Designing a minibinder against a Butyrivibrio WXG100 protein

The target was a WXG100 family type VII secretion target from an unclassified Butyrivibrio, possibly one domain of it: MADMTNVDAQRLRQTASKVSNLAGDLSNNVGKINDALGSLAKGWQSDVATKFLQNWQADQEALKEMIEQYMEVGNLMNELANDYEASENEVQGLIGKLKI

The starting binder was a helical design of 64 residues: METIRIAAEFFASSGIDEESLQEAYRTARKSLERADSDEDREAYELFILLLEAIFEAKGISPDS

Backbone model:
């Protein structure tokens, strides 16, 4: 019989996958936009352009840090799922010994 | 689409001024017209989509 702890671990892994996929898609889109901006910058010379590009660089660096945090949350969710399964297996083993 | 909205909300909170956003939008549209490859067009279109989402989040017009 499947127990609720095993189902909860599977849910955690599914959520971890969704978080990791979101982080990957966001990183890919930011990369494409940065490529476009690099090409655009070559033909865009003004004080306004300089200000925009400086602010953008700082903001996209902060966004990349958030993306890394999302990936770390996904990793921690997988580790938590593993801990749940290990704890459940230990409890099930103890219950089996008592039924002797 | 979903990730563009997340990025737009992030950049909308940053305080990038309206003038520089509007100039970036005009410049990106010019660059799209002159793009040499489908990859470049896609990248400029994605940037334009992001800028439009930022304008919406800030409640400002992409045109001056």
């Amino acid at each position: 019989m499947a127990d609720m702890t095993n189902v909860d671990a599977q849910r955690l892994r599914q959520t971890a996958s969704k978080v990791s996929n979101l982080a990957g898609d966001l990183s890919n889109n930011v990369g494409k936009i940065n490529d476009a901006l690099g090409s655009l910058a070559k033909g865009w010379q003004s004080d306004v352009a300089t200000k925009f590009l400086q602010n953008w660089q700082a903001d996209q660096e902060a966004l990349k840090e958030m993306i890394e945090q999302y990936m770390e949350v996904g990793n921690l969710m997988n580790e938590l799922a593993n801990d749940y399964e290990a704890s459940e297996n230990e409890v099930q083993g103890l219950i089996g010994k008592l039924k002797i | 689409m979903e990730t563009i909205r997340i990025a737009a909300e992030f950049f909308a909170s940053s305080g990038i001024d309206e003038e520089s956003l509007q100039e970036a939008y005009r410049t990106a549209r010019k660059s799209l017209e002159r793009a040499d490859s489908d990859e470049d067009r896609e990248a400029y279109e994605l940037f334009i989509l992001l800028l439009e989402a930022i304008f919406e989040a800030k409640g400002i017009s992409p045109d001056s």

The site was mostly helical. It offered a hydrophobic surface that included target Leu26, Ile33, Leu37, Leu40, Phe52, Trp56 and Leu63, along with polar residues such as Asn29 and Asp59 and a loop carrying Trp44 and Ser46. Three binder helices lay against it. All structures and binding outcomes here were predicted by modeling, and none was measured. Each mutant was made from, and compared with, the best binder up to that point, called the template.

Thr3Ala/Ala7Ile was predicted to strengthen binding, and this mutant became the template. Both positions lay in the binder's first helix. Ala3 gave up the threonine's hydrogen bond to target Asn29 but stayed against Asp25 and Leu26. Ala7 had only grazed target Leu26 and Leu63, whereas isoleucine packed against both. Filling that hydrophobic gap plausibly explained the gain, although neither substitution was tested alone.

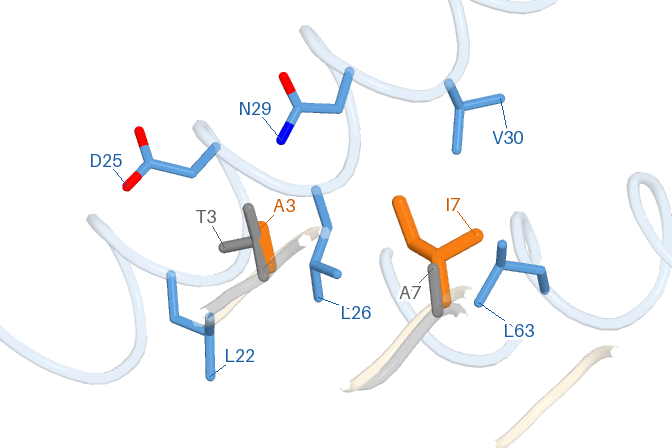
Thr3Ala/Ala7Ile near target Asp25, Leu26, Asn29 and Leu63, with old side chains in gray, new ones in orange and target residues in blue. These views use one predicted model apiece and draw its polar contacts as dashes; the discussion ignores those that don't recur across predictions.

When Glu2Asp/Phe11Trp was modeled, the complex was destabilized, so the template was kept. Binder position 2 only brushed target Leu22 in either form. In the first helix, Trp11 kept target Trp56 and Asp59, hydrogen-bonded to the latter and traded Leu63 for Phe52. Binder Leu46 and Phe47 lost target Ile33, suggesting that the larger ring disturbed packing elsewhere, though its effect was not isolated.

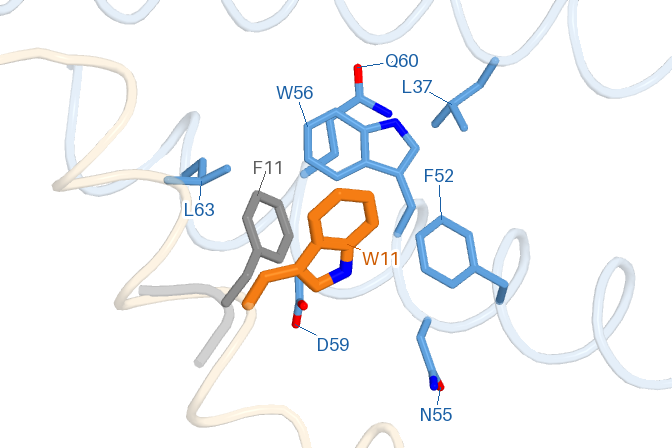
Phe11Trp among target Phe52, Trp56, Asp59 and Leu63.

Leu50Arg appeared highly detrimental to predicted binding and was dropped. Leu50, in the binder's third helix, had rested on target Ile33 and Trp56. With arginine, no reliable binding arrangement emerged, probably because a charge is costly to bury between nonpolar side chains.

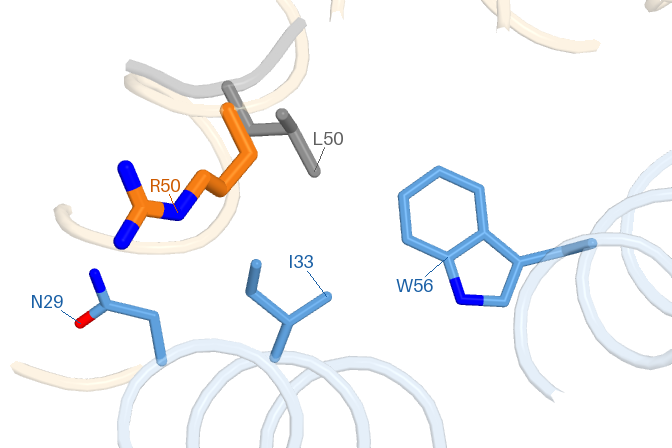
Leu50Arg laid onto the earlier design's pose, near target Asn29, Ile33 and Trp56.

With Phe47Tyr, predicted binding fell sharply, and the template stood. Phe47, also in the third helix, had been surrounded by target Ile33, Leu37, Leu40, Phe52 and Trp56. The mutant could not be placed with confidence. Tyrosine adds only a hydroxyl, so this pocket probably lacked either room or a hydrogen-bond partner for it.

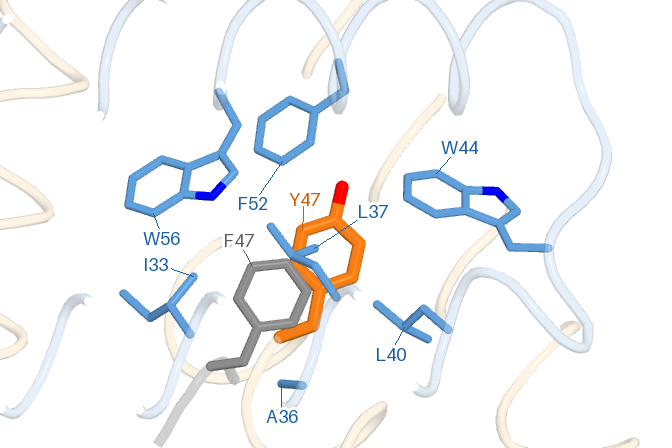
Phe47Tyr among target Ile33, Leu37, Leu40, Phe52 and Trp56.

Leu50Tyr strengthened predicted binding and was carried forward. The tyrosine met the same target residues as leucine, Ile33 and Trp56, and its broad ring may have covered them better without introducing a charge. Binder Ile7 also gained target Asn29, Val30 and Ile33, although binder Ser14 lost its hydrogen bond to target Asp59.

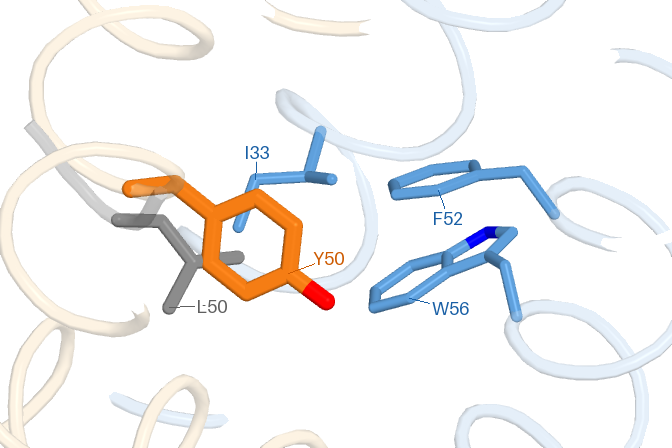
Leu50Tyr beside target Ile33, Phe52 and Trp56.

Modeling Glu23Ile greatly destabilized the complex, and the substitution was discarded. In the binder's second helix, Glu23 had hydrogen-bonded to target Trp44 and Ser46 and lain against Trp44 and Val48. The mutant had no dependable pose. Isoleucine both removed the polar group and added branching near the backbone, and this result alone could not say which mattered.

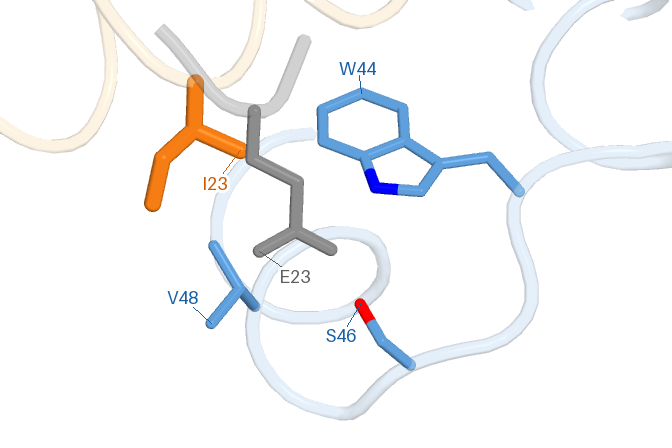
Glu23Ile beside target Trp44, Ser46 and Val48.

Phe11Ser appeared beneficial to predicted binding and gave the next template. The phenylalanine had touched target Phe52, Asn55, Trp56 and Asp59, and its backbone had hydrogen-bonded to Asp59. Serine shed the packing but still hydrogen-bonded to Asp59. Binder Ser14 regained its own bond to that aspartate, and binder Ser20 returned to target Phe52. A small polar residue may have let the helix settle better, consistent with the poorer showing of the tryptophan mutant.

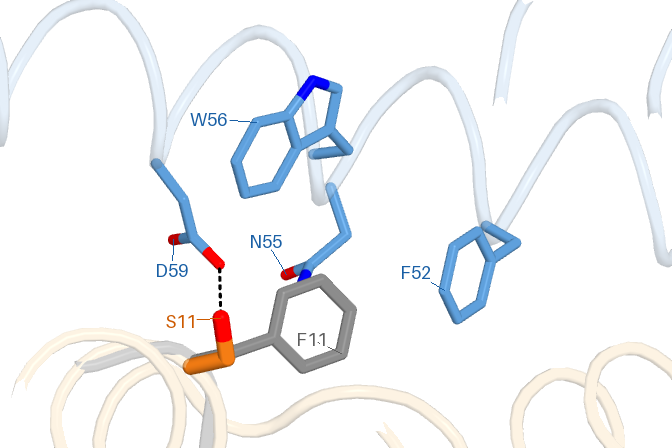
Phe11Ser near target Phe52, Asn55, Trp56 and Asp59.

With Leu46Met, predicted binding held about steady, and leucine was retained. Both side chains lay against target Lys32 and Ile33 from the binder's third helix. Their similar size and nonpolar character presumably made them interchangeable here.

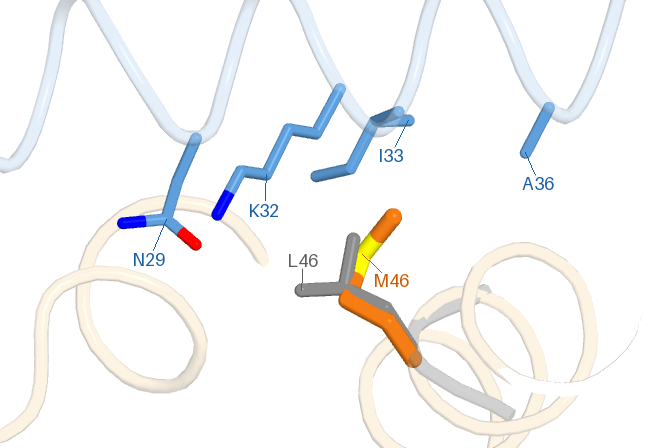
Leu46Met beside target Lys32 and Ile33.

Ala24Gln/Tyr50Val greatly weakened predicted binding and was not kept. Ala24, in the binder's second helix, had fitted against target Trp44 and Phe52, while binder Tyr50 had covered target Ile33 and Trp56. No trustworthy pose was found. Glutamine may have crowded the first spot, valine may have underfilled the second, or both.

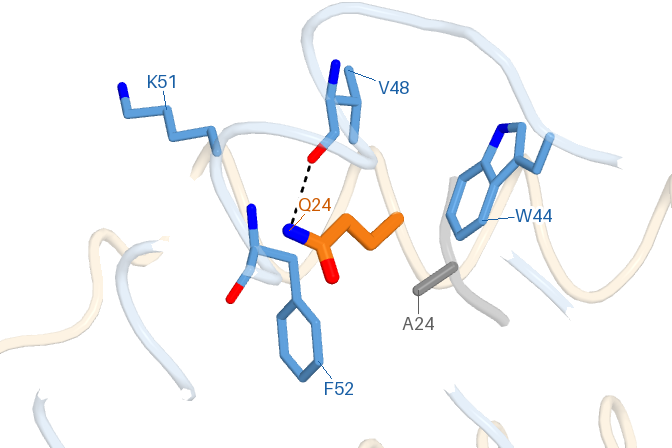
Ala24Gln near target Trp44, Val48, Lys51 and Phe52.

When Ala28Glu was modeled, the complex was strongly destabilized, leaving the template in place. Ala28, in the second helix, had packed against target Leu40, which glutamate scarcely reached. Binder Tyr44 also lost target Ser39 and Leu40. A longer, charged side chain beside the leucine probably loosened this part of the interface.

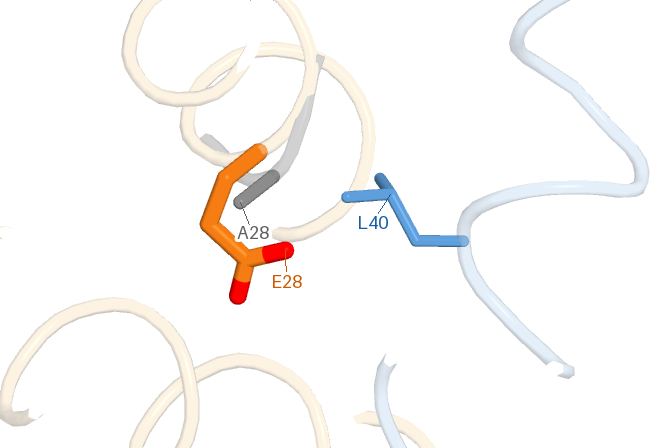
Ala28Glu beside target Leu40.

Ala3Asn/Ile7His appeared very detrimental to predicted binding and was set aside. Asn3 hydrogen-bonded to the backbone of target Asp25 but no longer packed on Leu26 or Asn29. His7 hydrogen-bonded to target Asn29 and Gln60, yet lost the isoleucine's contacts with Leu26 and Trp56. The new polar bonds apparently did not repay the lost hydrophobic packing, though the blame could not be divided between the substitutions.

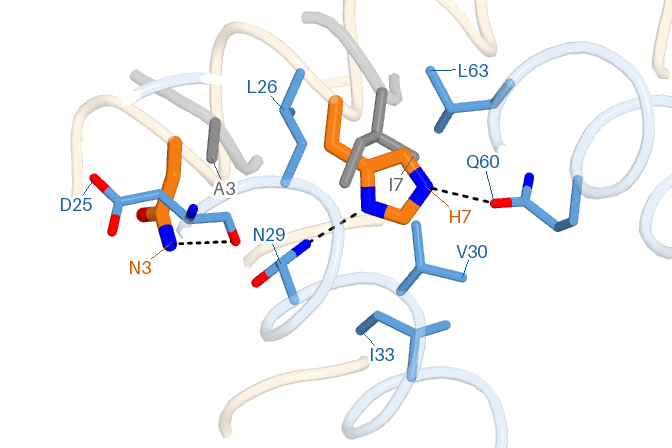
Ala3Asn/Ile7His near target Asp25, Leu26, Asn29, Ile33 and Gln60.

For Ala24Tyr/Phe47Tyr, predicted binding dropped steeply, and the template was unchanged. Binder Ala24 had sat against target Trp44 and Phe52, and binder Phe47 in the neighboring hydrophobic pocket. The model gave no convincing arrangement for the mutant. Since Phe47Tyr had been very damaging alone, this said little about tyrosine at position 24.

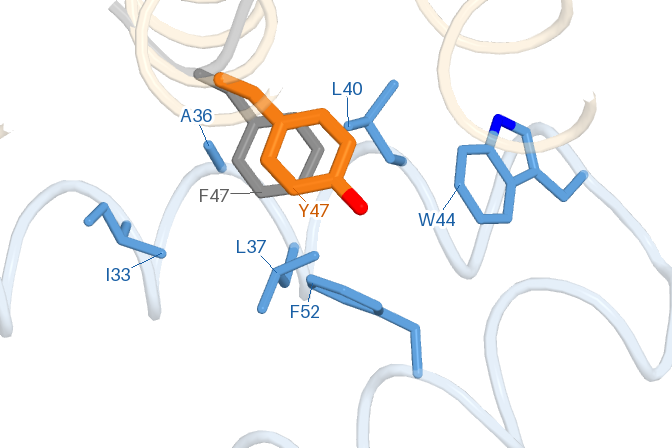
Phe47Tyr among target Ile33, Ala36, Leu37, Leu40 and Phe52.

Phe10Gln/Asp63Leu was predicted to strengthen binding and became the template. In the first helix, Gln10 kept the phenylalanine's contacts with target Asp59 and Leu63 but lost Ala62. Binder position 63, in the terminal loop, had no consistent target contact before or after. Glutamine may have suited a spot next to an aspartate, but the contacts did not explain the gain, and neither substitution could be credited alone.

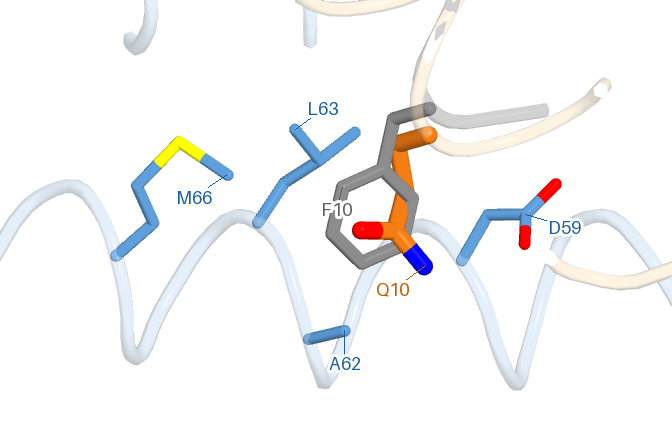
Phe10Gln near target Asp59, Ala62, Leu63 and Met66.

When Ile16Asn/Tyr50Phe was modeled, the complex was essentially unaffected, and neither substitution was adopted. In the loop after the binder's first helix, Asn16 kept target Phe52 and added packing and a hydrogen bond with Asn55. Phe50 met target Ile33 and Trp56 as tyrosine had. The ring therefore seemed to matter more than the hydroxyl, though the two changes could have offset each other.

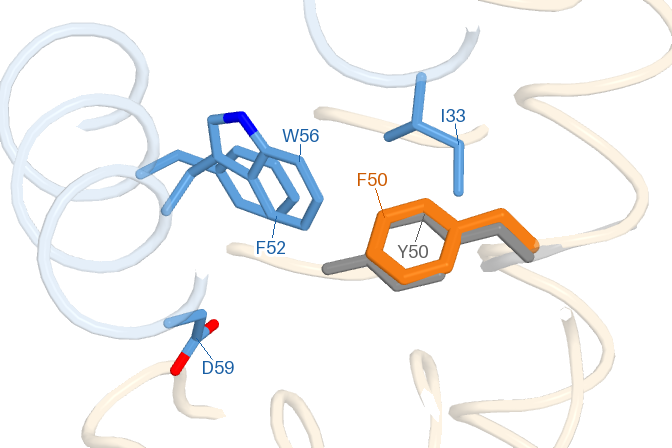
Ile16Asn/Tyr50Phe's position 50 substitution beside target Ile33 and Trp56.

Glu23Ala appeared inconsequential for predicted binding, and glutamate stayed. Alanine lost the hydrogen bonds to target Trp44 and Ser46 and touched only Val48. Those bonds thus seemed dispensable, which suggested that the earlier isoleucine had suffered from its branched bulk rather than from their absence.

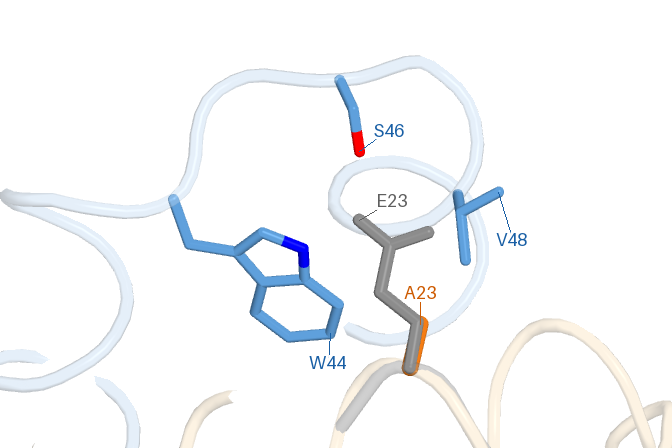
Glu23Ala beside target Trp44, Ser46 and Val48.

With Ile7Lys, predicted binding plunged, and isoleucine was retained. Binder Ile7 had nestled among target Leu26, Asn29, Val30, Ile33, Trp56 and Leu63. The lysine mutant could not be docked reliably, most likely because it brought a charge into that largely nonpolar pocket.

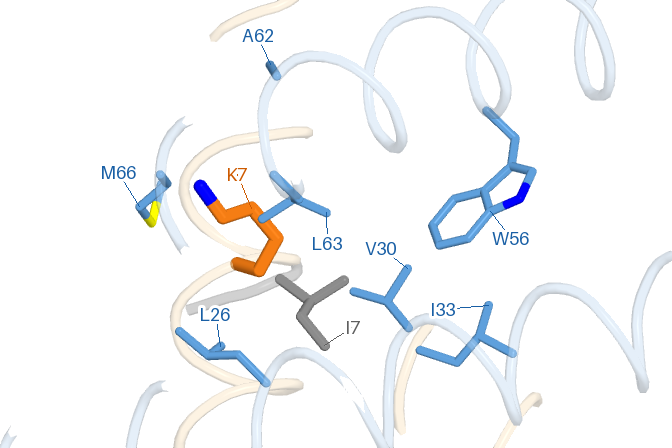
Ile7Lys laid onto the earlier design's pose, among target Leu26, Val30, Ile33, Trp56 and Leu63.

Ser14Lys greatly weakened predicted binding and was not carried forward. Ser14, near the end of the first helix, had hydrogen-bonded to target Asp59. Despite its opposite charge, lysine made only glancing contact with the aspartate, perhaps because it was too long to take the serine's place. A salt bridge gained between binder Asp17 and target Lys51 did not compensate.

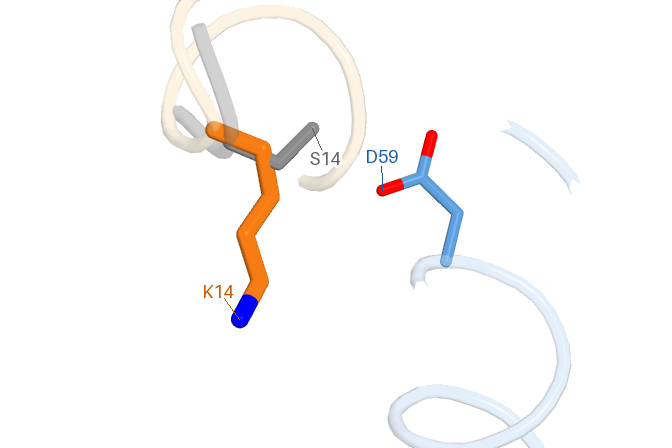
Ser14Lys beside target Asp59.

The best design overall carried Thr3Ala/Ala7Ile/Phe10Gln/Phe11Ser/Leu50Tyr/Asp63Leu. It was predicted to bind far better than the starting binder, with a confidently modeled interface. Its sequence was: MEAIRIIAEQSASSGIDEESLQEAYRTARKSLERADSDEDREAYELFILYLEAIFEAKGISPLS

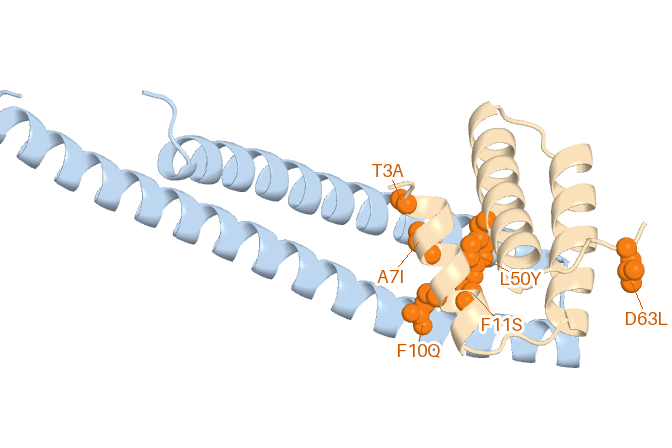
The final complex, with the target in pale blue, the binder in pale orange and side chains that differ from the start as orange spheres.

The predictions favored a binder anchored by nonpolar packing around target Ile33. That meant isoleucine at binder position 7 against target Leu26, Val30 and Leu63, phenylalanine at 47 against target Leu37, Leu40 and Phe52, and an aromatic ring at 50 against target Trp56. Opposite target Asp59, they favored small hydrogen-bonding side chains, namely serines at binder positions 11 and 14, with glutamine accepted at 10. Alanine remained the safest choice at binder positions 24 and 28, although 24 was never varied alone. Position 46 accepted leucine or methionine, and 23 accepted glutamate or alanine.

The predictions disfavored positive charge at binder positions 7 and 50, glutamate at 28, a hydroxyl on the ring at 47, isoleucine at 23 and lysine at 14. They also suggested avoiding bulky rings at 11 and trading hydrophobic packing for hydrogen bonds around positions 3 and 7.